# Interface mutations in a nanobody against RuvC

## The starting interface

The starting design was a 119-residue nanobody set against RuvC, a crossover junction endodeoxyribonuclease from Alphaproteobacteria. All structures and outcomes below were computed, and no binding was measured.

Target sequence: MAKIILGIDPGLLHTGWAIIESAGQTRKYISSGVILPKVKDPLEVRLTRIFNEIIKVCETFRPDECAIEITFVNNNPTSTLLLGHARAAAIVAVGTKKIPIFEIQPNVIKKAITGSGHADKSQITSMLKILLPNAKPQTTDEADAIAIALAHSNIIRY

Starting nanobody: QVQLVESGGGLVQAGGSLRLSCGASGTISRIFIMGWYRQASGKQRELVASINILGIRYYADSVKGRFTISRDNAKNTVYLQMNSLKPEDTAVYYCKAIIPIGGGFRLYWGQGTQVTVSS

Modelled complex:
């Protein structure tokens, strides 16, 4: 049976999303996009925009599973907090649709796409173009979301 | 259709070496990623080493410096040279390949080859 996988790369400035079809051993690109809350809008308006747009994606594509990258604390506490807000908005939207959510580590994503847990962004982008030639992401956020969805679909082996 | 066939497994004493081969047969234009996984009895299958079409190699921490992955593009074959083998390397070793199809890719697995490292 085919599974529809939603991948989300959360961010308050840019939230990427992607839809991948996983059928047996076959992986295909379906759709992707980016959510761009207005920088000057209040926080609650930006988070609501993320929430509402993810709801629309879920209603349109009816994903069976959602994958989202694990958040790590970085050297900038403010950016870590803002990422957490954007991530929570996306998670709640998916959760209202009763779609199971899976967290994926960054090195697992890199391994799934390139075969290496140490791949840089350029290497990941190059491999995505090769693996999914019909996917033409316009932003790195879309590319990251595609990578997240693919990684999730490839983690389940045997 | 594509088939992956592993060979080169067997019984070896600790400290010894083995070279695994994985040949891909069928109508194949390109292989995007090829890699080796292993599964010890009672454990989950884990990625050991891989090489992709860009030439990027990966090794699990447990095998770095002891194992080397290489490929022969003319034969659609990858090799895993396993040196300084330890009893904990005992497992069934599986080859995996990612190969293009229209609009995406398809995953292929080999049947596995047993590697046993005795003390």
């Amino acid at each position: 049976m085919a599974k529809i996988i939603l991948g989300i790369d959360p961010g308050l400035l840019h939230t990427g999303w992607a839809i991948i079809e996983s059928a047996g051993q076959t992986r295909k690109y379906i759709s992707s996009g980016v959510i761009l809350p207005k920088v000057k809008d209040p926080l609650e308006v930006r988070l609501t925009r993320i929430f509402n747009e993810i709801i629309k994606v879920c209603e349109t594509f009816r994903p069976d599973e959602c994958a989202i990258e694990i958040t790590f604390v970085n050297n900038n506490p403010t950016s870590t907090l803002l990422l957490g807000h954007a991530r929570a908005a996306a998670i709640v939207a998916v959760g209202t649709k009763k779609i199971p959510i899976f967290e994926i580590q960054p090195n697992v994503i890199k391994k799934a796409i390139t075969g290496s847990g140490h791949a840089d962004k350029s290497q990941i982008t190059s491999m995505l173009k090769i693996l999914l030639p019909n996917a033409k992401p316009q932003t790195t956020d879309e590319a990251d979301a595609i990578a997240i969805a693919l990684a999730h679909s490839n983690i389940i082996r045997y | 259709q594509v088939q992956l066939v592993e060979s080169g497994g067997g019984l070896v004493q600790a400290g010894g070496s083995l070279r695994l081969s994985c040949g891909a047969s069928g109508t194949i234009s390109r292989i995007f990623i090829m890699g080796w996984y292993r599964q010890a009895s009672g454990k989950q299958r884990e990625l050991v080493a891989s090489i992709n079409i860009l030439g990027i190699r990966y090794y699990a921490d447990s095998v770095k410096g002891r194992f080397t992955i290489s490929r022969d593009n003319a034969k659609n074959t990858v090799y895993l040279q396993m040196n300084s083998l330890k009893p904990e390397d005992t497992a069934v070793y599986y080859c995996k390949a990612i190969i293009p199809i229209g609009g995406g890719f398809r995953l292929y697995w080999g049947q596995g080859t047993q590697v046993t490292v005795s003390s």

Residues are numbered sequentially along each chain, not by an antibody scheme. Phe32 and Ile33 of CDR1, with Ile53 and Leu54 of CDR2, covered a helical patch around target Met127, Ile130 and Leu131. Binder Ser50 and Asn52 hydrogen-bonded to the backbone of target Gly115 and Thr114, respectively, and CDR3 ran alongside target Gln25 to Arg27. Each variant was made from, and compared with, the best design so far, called the parent.

## CDR3 and the target strand

I33L+F105Q was predicted to bind more weakly. Binder Ile33 had rested on target Thr114 and Met127, and binder Phe105 on target Arg27, Leu131, Leu132 and Leu150. The variant could not be placed reliably. Polar glutamine probably suited those leucines poorly, although the mutations were not separated.

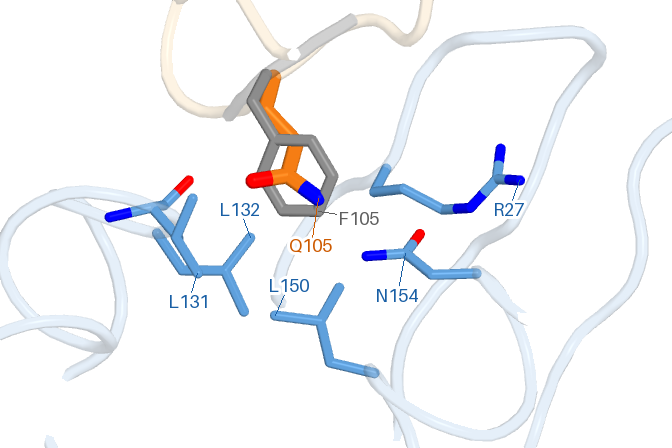
F105Q beside target Arg27, Leu131, Leu132 and Leu150, with the old side chain gray, the new one orange and the target blue. Throughout, dashed lines are the polar contacts of just the one model drawn; some don't hold up in repeat predictions, and the text doesn't count them.

Predicted affinity was also lower for F105E+L107M, whose position on the target was uncertain. Binder Leu107 had lain against target Gln25. Burying a charge in place of the Phe105 ring is a plausible cost, but methionine may have contributed.

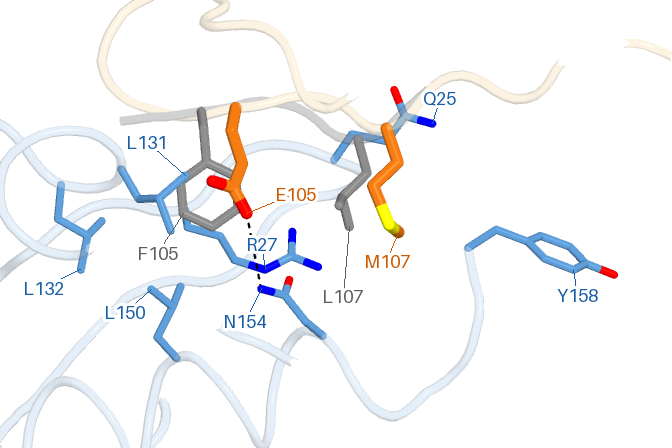
F105E+L107M near target Gln25, Arg27, Leu131, Leu132 and Leu150.

L107N left predicted affinity about the same and was not kept. Like leucine, asparagine touched target Gln25 and paired with its backbone, suggesting that a hydrophobic side chain was unnecessary here. Hydrogen bonds appeared from binder Gly103 and Trp109 to target Tyr29 and Gln25, while binder Leu54 left target Ile130.

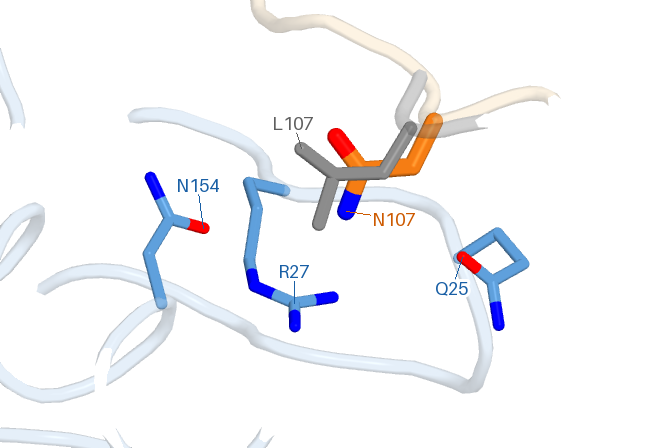
L107N beside target Gln25, Arg27 and Asn154.

K96R+G104R was a poorer predicted binder. Binder Lys96 had lacked a steady partner, and Gly104 had only grazed target Arg27 and Leu131 to Pro133. With no dependable pose for the variant, contacts could not show which arginine was responsible.

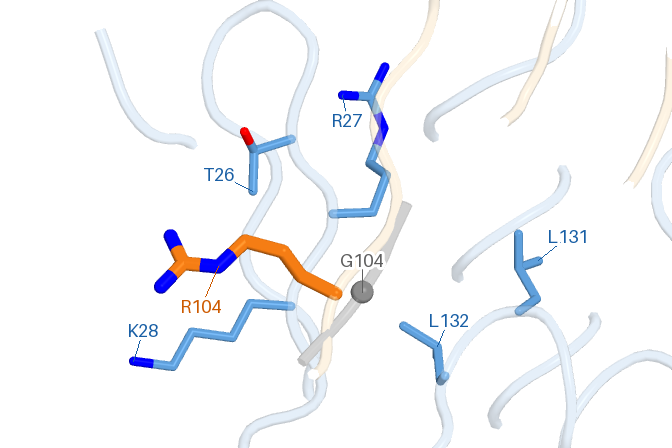
G104R near target Arg27, Lys28, Leu131 and Leu132.

G104V alone was predicted to weaken binding, and again the complex was poorly defined. Since the glycine made so little contact, its value probably lay in its small size or in backbone angles that valine adopts poorly.

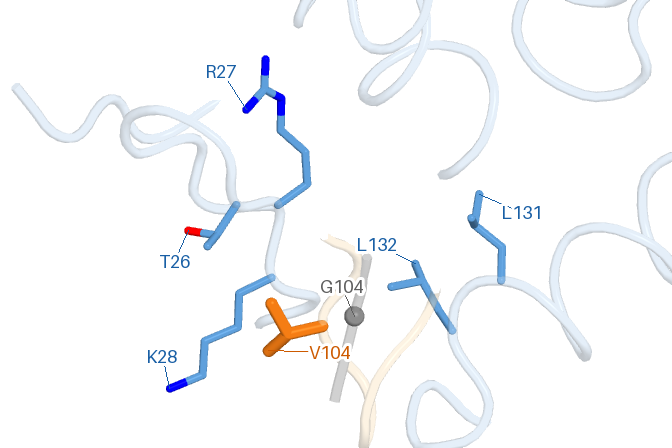
G104V near target Arg27, Lys28, Leu131 and Leu132.

## CDR1, CDR2 and the helical patch

F32L was predicted to bind much more tightly and became the parent. Leucine met target Ile130 and Leu131 just as phenylalanine had, while binder Arg106 exchanged its hydrogen bond to target Thr26 for packing. These contacts do not explain so large a gain, though a smaller aliphatic group may have fitted the helix better.

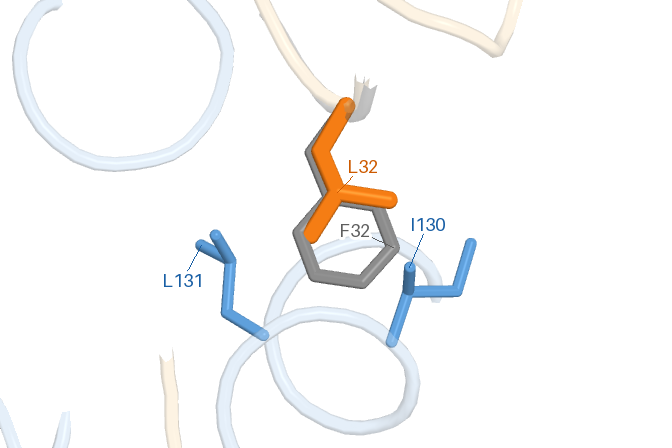
F32L against target Ile130 and Leu131.

With L54I, predicted affinity was essentially unchanged, and the parent stayed. Both isomers lay against target Met127, suggesting that either branching pattern sufficed. Binder Ser50 lost its bond to target Gly115, and binder Tyr58 its contact with target Ser116, at no evident net cost.

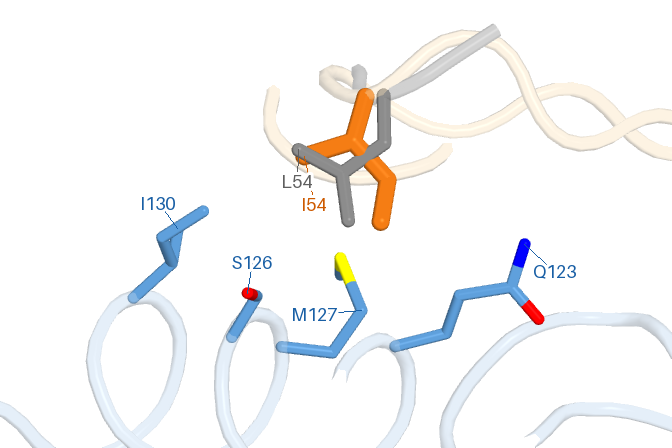
L54I beside target Gln123, Met127 and Ile130.

The modelled interface deteriorated with L32Y+I56T+R106E. Yet each new residue formed a hydrogen bond: Tyr32 to the backbone of target Ile130, Thr56 to target Gln123 and Glu106 to target Thr26. Such bonds may not repay the cost of removing water from polar groups. Restoring a ring at position 32 may also have undone the benefit of F32L.

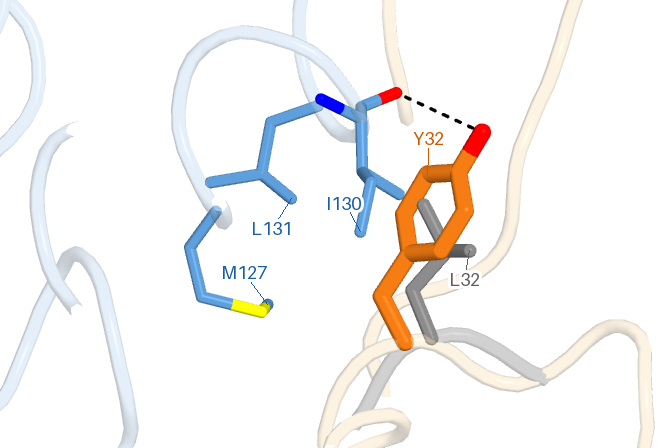
L32Y beside target Met127, Ile130 and Leu131.

## The CDR3 base and CDR2

K96R alone gave a better predicted binder and was carried forward. Neither lysine nor arginine held a steady target contact, so the gain was unexplained. Although the parent differed, this pointed to G104R as the likely liability in the earlier pair.

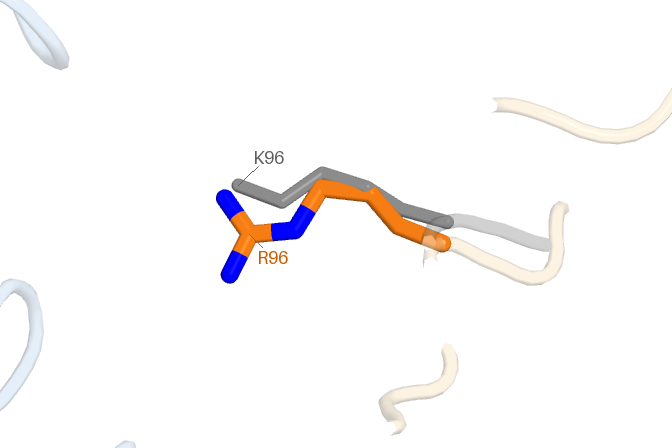
K96R, with no target residue near enough to be drawn.

The modelled interface improved with S50T+L54I+L107G, which became the parent. Binder position 50 gave up its bond to target Gly115 and, with framework Leu47, met target Tyr158. Binder Ile33 shifted from target Thr114 to Ile156, and binder Ile54 added target Gln123. Binder Gly107 lost the packing against target Gln25 but kept the backbone bond. Engaging the target's C-terminal tail may have helped, but no single mutation could be credited.

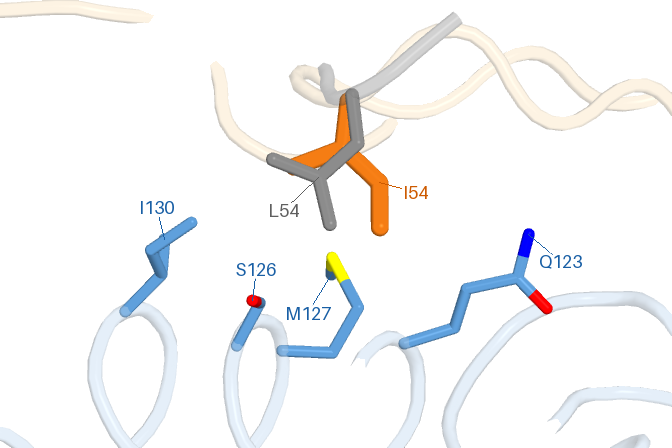
L54I near target Gln123, Ser126 and Met127.

## CDR3 and the leucine cluster

F105L was predicted to bind far more weakly. Leucine preserved the backbone bond to target Arg27 but packed only against target Leu132, whereas the ring had also reached target Arg27, Leu131, Leu150 and Ile155. Hydrophobicity alone thus seemed insufficient without the breadth of the ring.

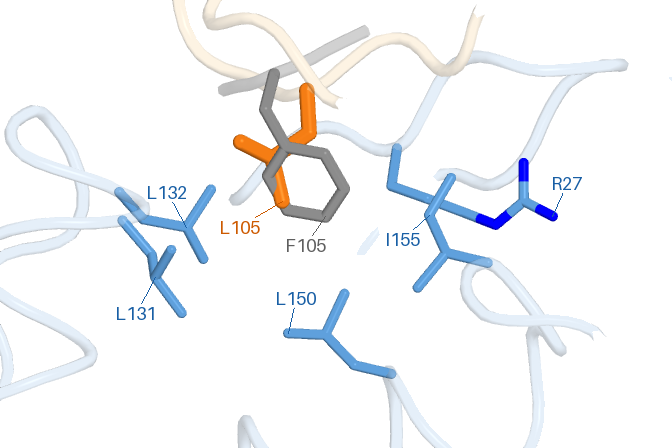
F105L among target Arg27, Leu131, Leu132, Leu150 and Ile155.

Predicted affinity was much lower for R96W+G107D. In this parent, Arg96 hydrogen-bonded to target Gln25 and the backbone of target Ile155. Tryptophan replaced those bonds with packing against target Ile156, while binder Asp107 added bonds to target Gln25. Losing the arginine bridge, confining a carboxylate, or both could account for the decline.

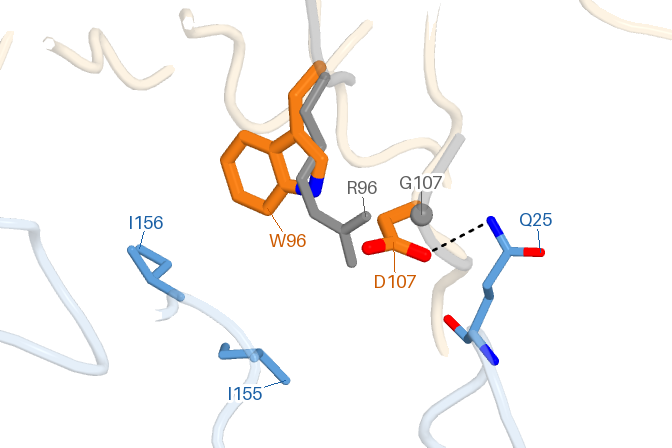
R96W+G107D near target Gln25, Ile155 and Ile156.

L32F+G103Q+F105D was a far poorer predicted binder and had no reliable placement. It reversed the favorable F32L, put a charge where the Phe105 ring had been, and replaced Gly103, whose backbone had paired with target Tyr29. Any of these could have contributed.

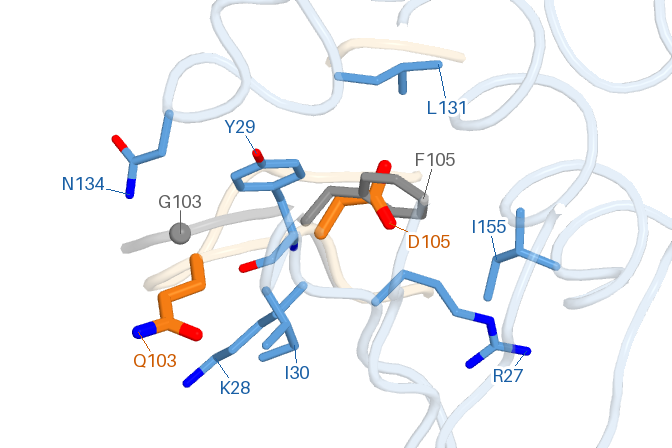
G103Q+F105D, overlaid on the parent's pose, near target Arg27, Tyr29, Leu131 and Ile155.

## The CDR2 flank and the CDR3 turn

I33P+I56T+Y58L was predicted to weaken binding greatly, and the binding mode was unresolved. In the parent, Ile33 had touched target Met127 and Ile156, Ile56 had covered target Thr114, Gly115 and Gln123, and Tyr58 had met target Lys111 and Tyr158. Proline may have distorted CDR1, and the smaller CDR2 residues offered less packing surface.

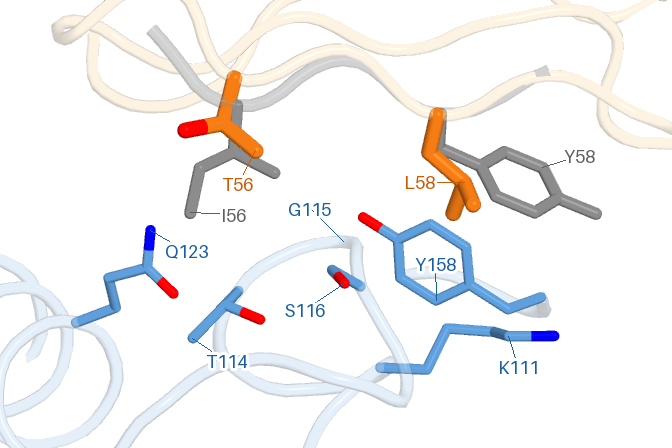
I56T+Y58L, overlaid on the parent's pose, near target Lys111, Thr114, Gln123 and Tyr158.

For I56L+G104V, predicted affinity was far lower, with no trustworthy pose. Valine at 104 had already been unfavorable alone, making it the likelier cause. Whether leucine could replace binder Ile56 against target Thr114 and Gln123 remained open.

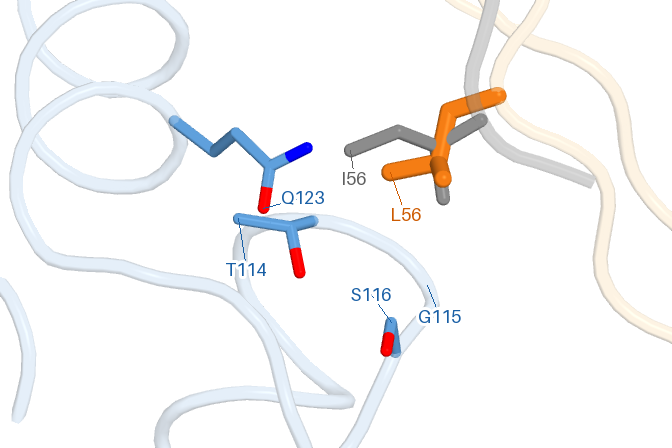
I56L, overlaid on the parent's pose, near target Thr114, Gly115 and Gln123.

G104Y was predicted to bind much more weakly. Glycine had only brushed target Arg27, Lys28, Leu131 and Leu132, and the tyrosine variant found no convincing position. Together with the valine and arginine results, this suggested a turn with little tolerance for bulk.

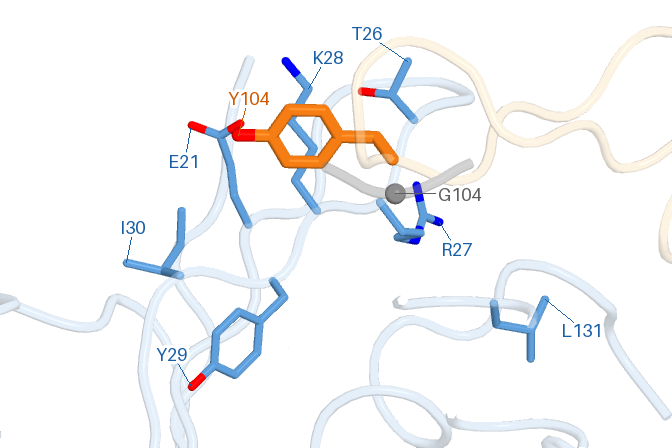
G104Y, overlaid on the parent's pose, near target Arg27, Lys28, Tyr29 and Leu131.

The modelled interface deteriorated sharply with I56M+I98L+G103S. Binder Met56 traded target Gly115 for Ala119, binder Leu98 settled against target Ile155, and binder Tyr58 left target Tyr158. Ser103 lacked the glycine's backbone bond to target Tyr29. Looser strand pairing is a plausible cause, though it was not isolated.

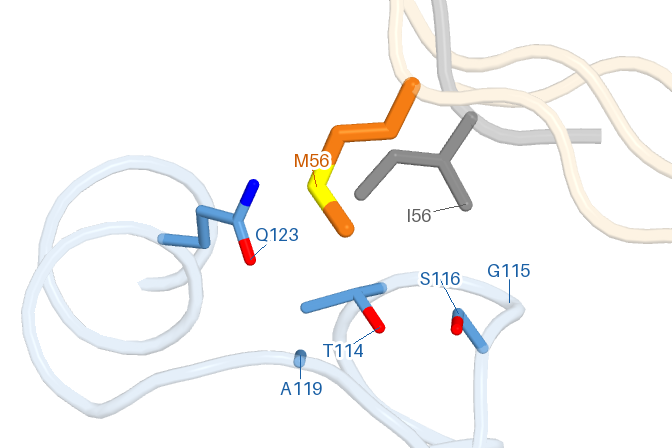
I56M beside target Thr114, Ala119 and Gln123.

I101A+G102E was predicted to strengthen binding and was kept. Alanine gave up the isoleucine's contact with target Thr26, and glutamate, like glycine, only skimmed target Lys28. Attraction to that lysine or removal of exposed hydrophobic surface might have helped, but the contacts did not establish a reason.

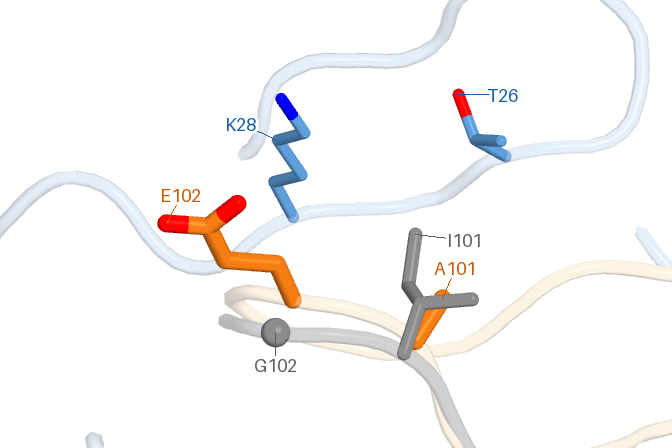
I101A+G102E near target Thr26 and Lys28.

## The whole interface

The best design carried F32L+S50T+L54I+K96R+I101A+G102E+L107G. It was predicted to bind far more tightly than the starting nanobody, and its interface was modelled with confidence.

Final nanobody: QVQLVESGGGLVQAGGSLRLSCGASGTISRILIMGWYRQASGKQRELVATINIIGIRYYADSVKGRFTISRDNAKNTVYLQMNSLKPEDTAVYYCRAIIPAEGGFRGYWGQGTQVTVSS

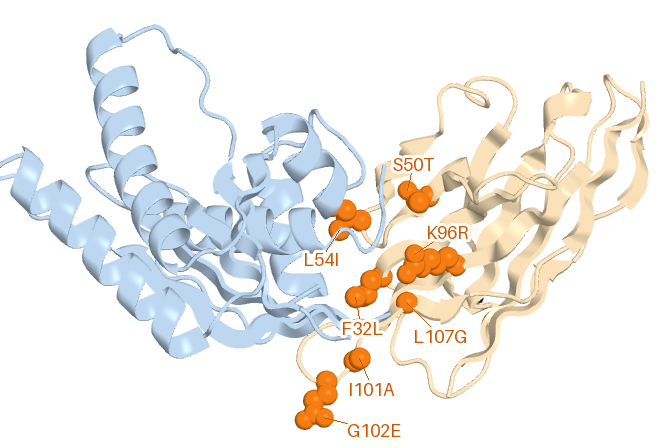
The final complex, with the target pale blue, the binder pale orange and side chains that differ from the start as orange spheres.

The predictions favor a binder that covers the helical patch at target Met127, Ile130 and Leu131 with aliphatic side chains: leucine rather than a ring at 32, isoleucine retained at 33 and 53, and leucine or isoleucine at 54. Beside them, binder Asn52 and Ile56 held target Thr114, while binder Leu47, Thr50 and Tyr58 met target Tyr158, although their separate contributions were not tested.

In CDR3, the predictions favor backbone pairing from positions 103, 105 and 107 to target Tyr29, Arg27 and Gln25, with phenylalanine at 105 spanning the leucine cluster, glycine at 104 and arginine at 96. Large hydrophobic residues appeared dispensable at 101 and 107. The predictions argue against bulk at 104, against smaller or polar replacements at 105, and against assuming that added side-chain hydrogen bonds will improve a design.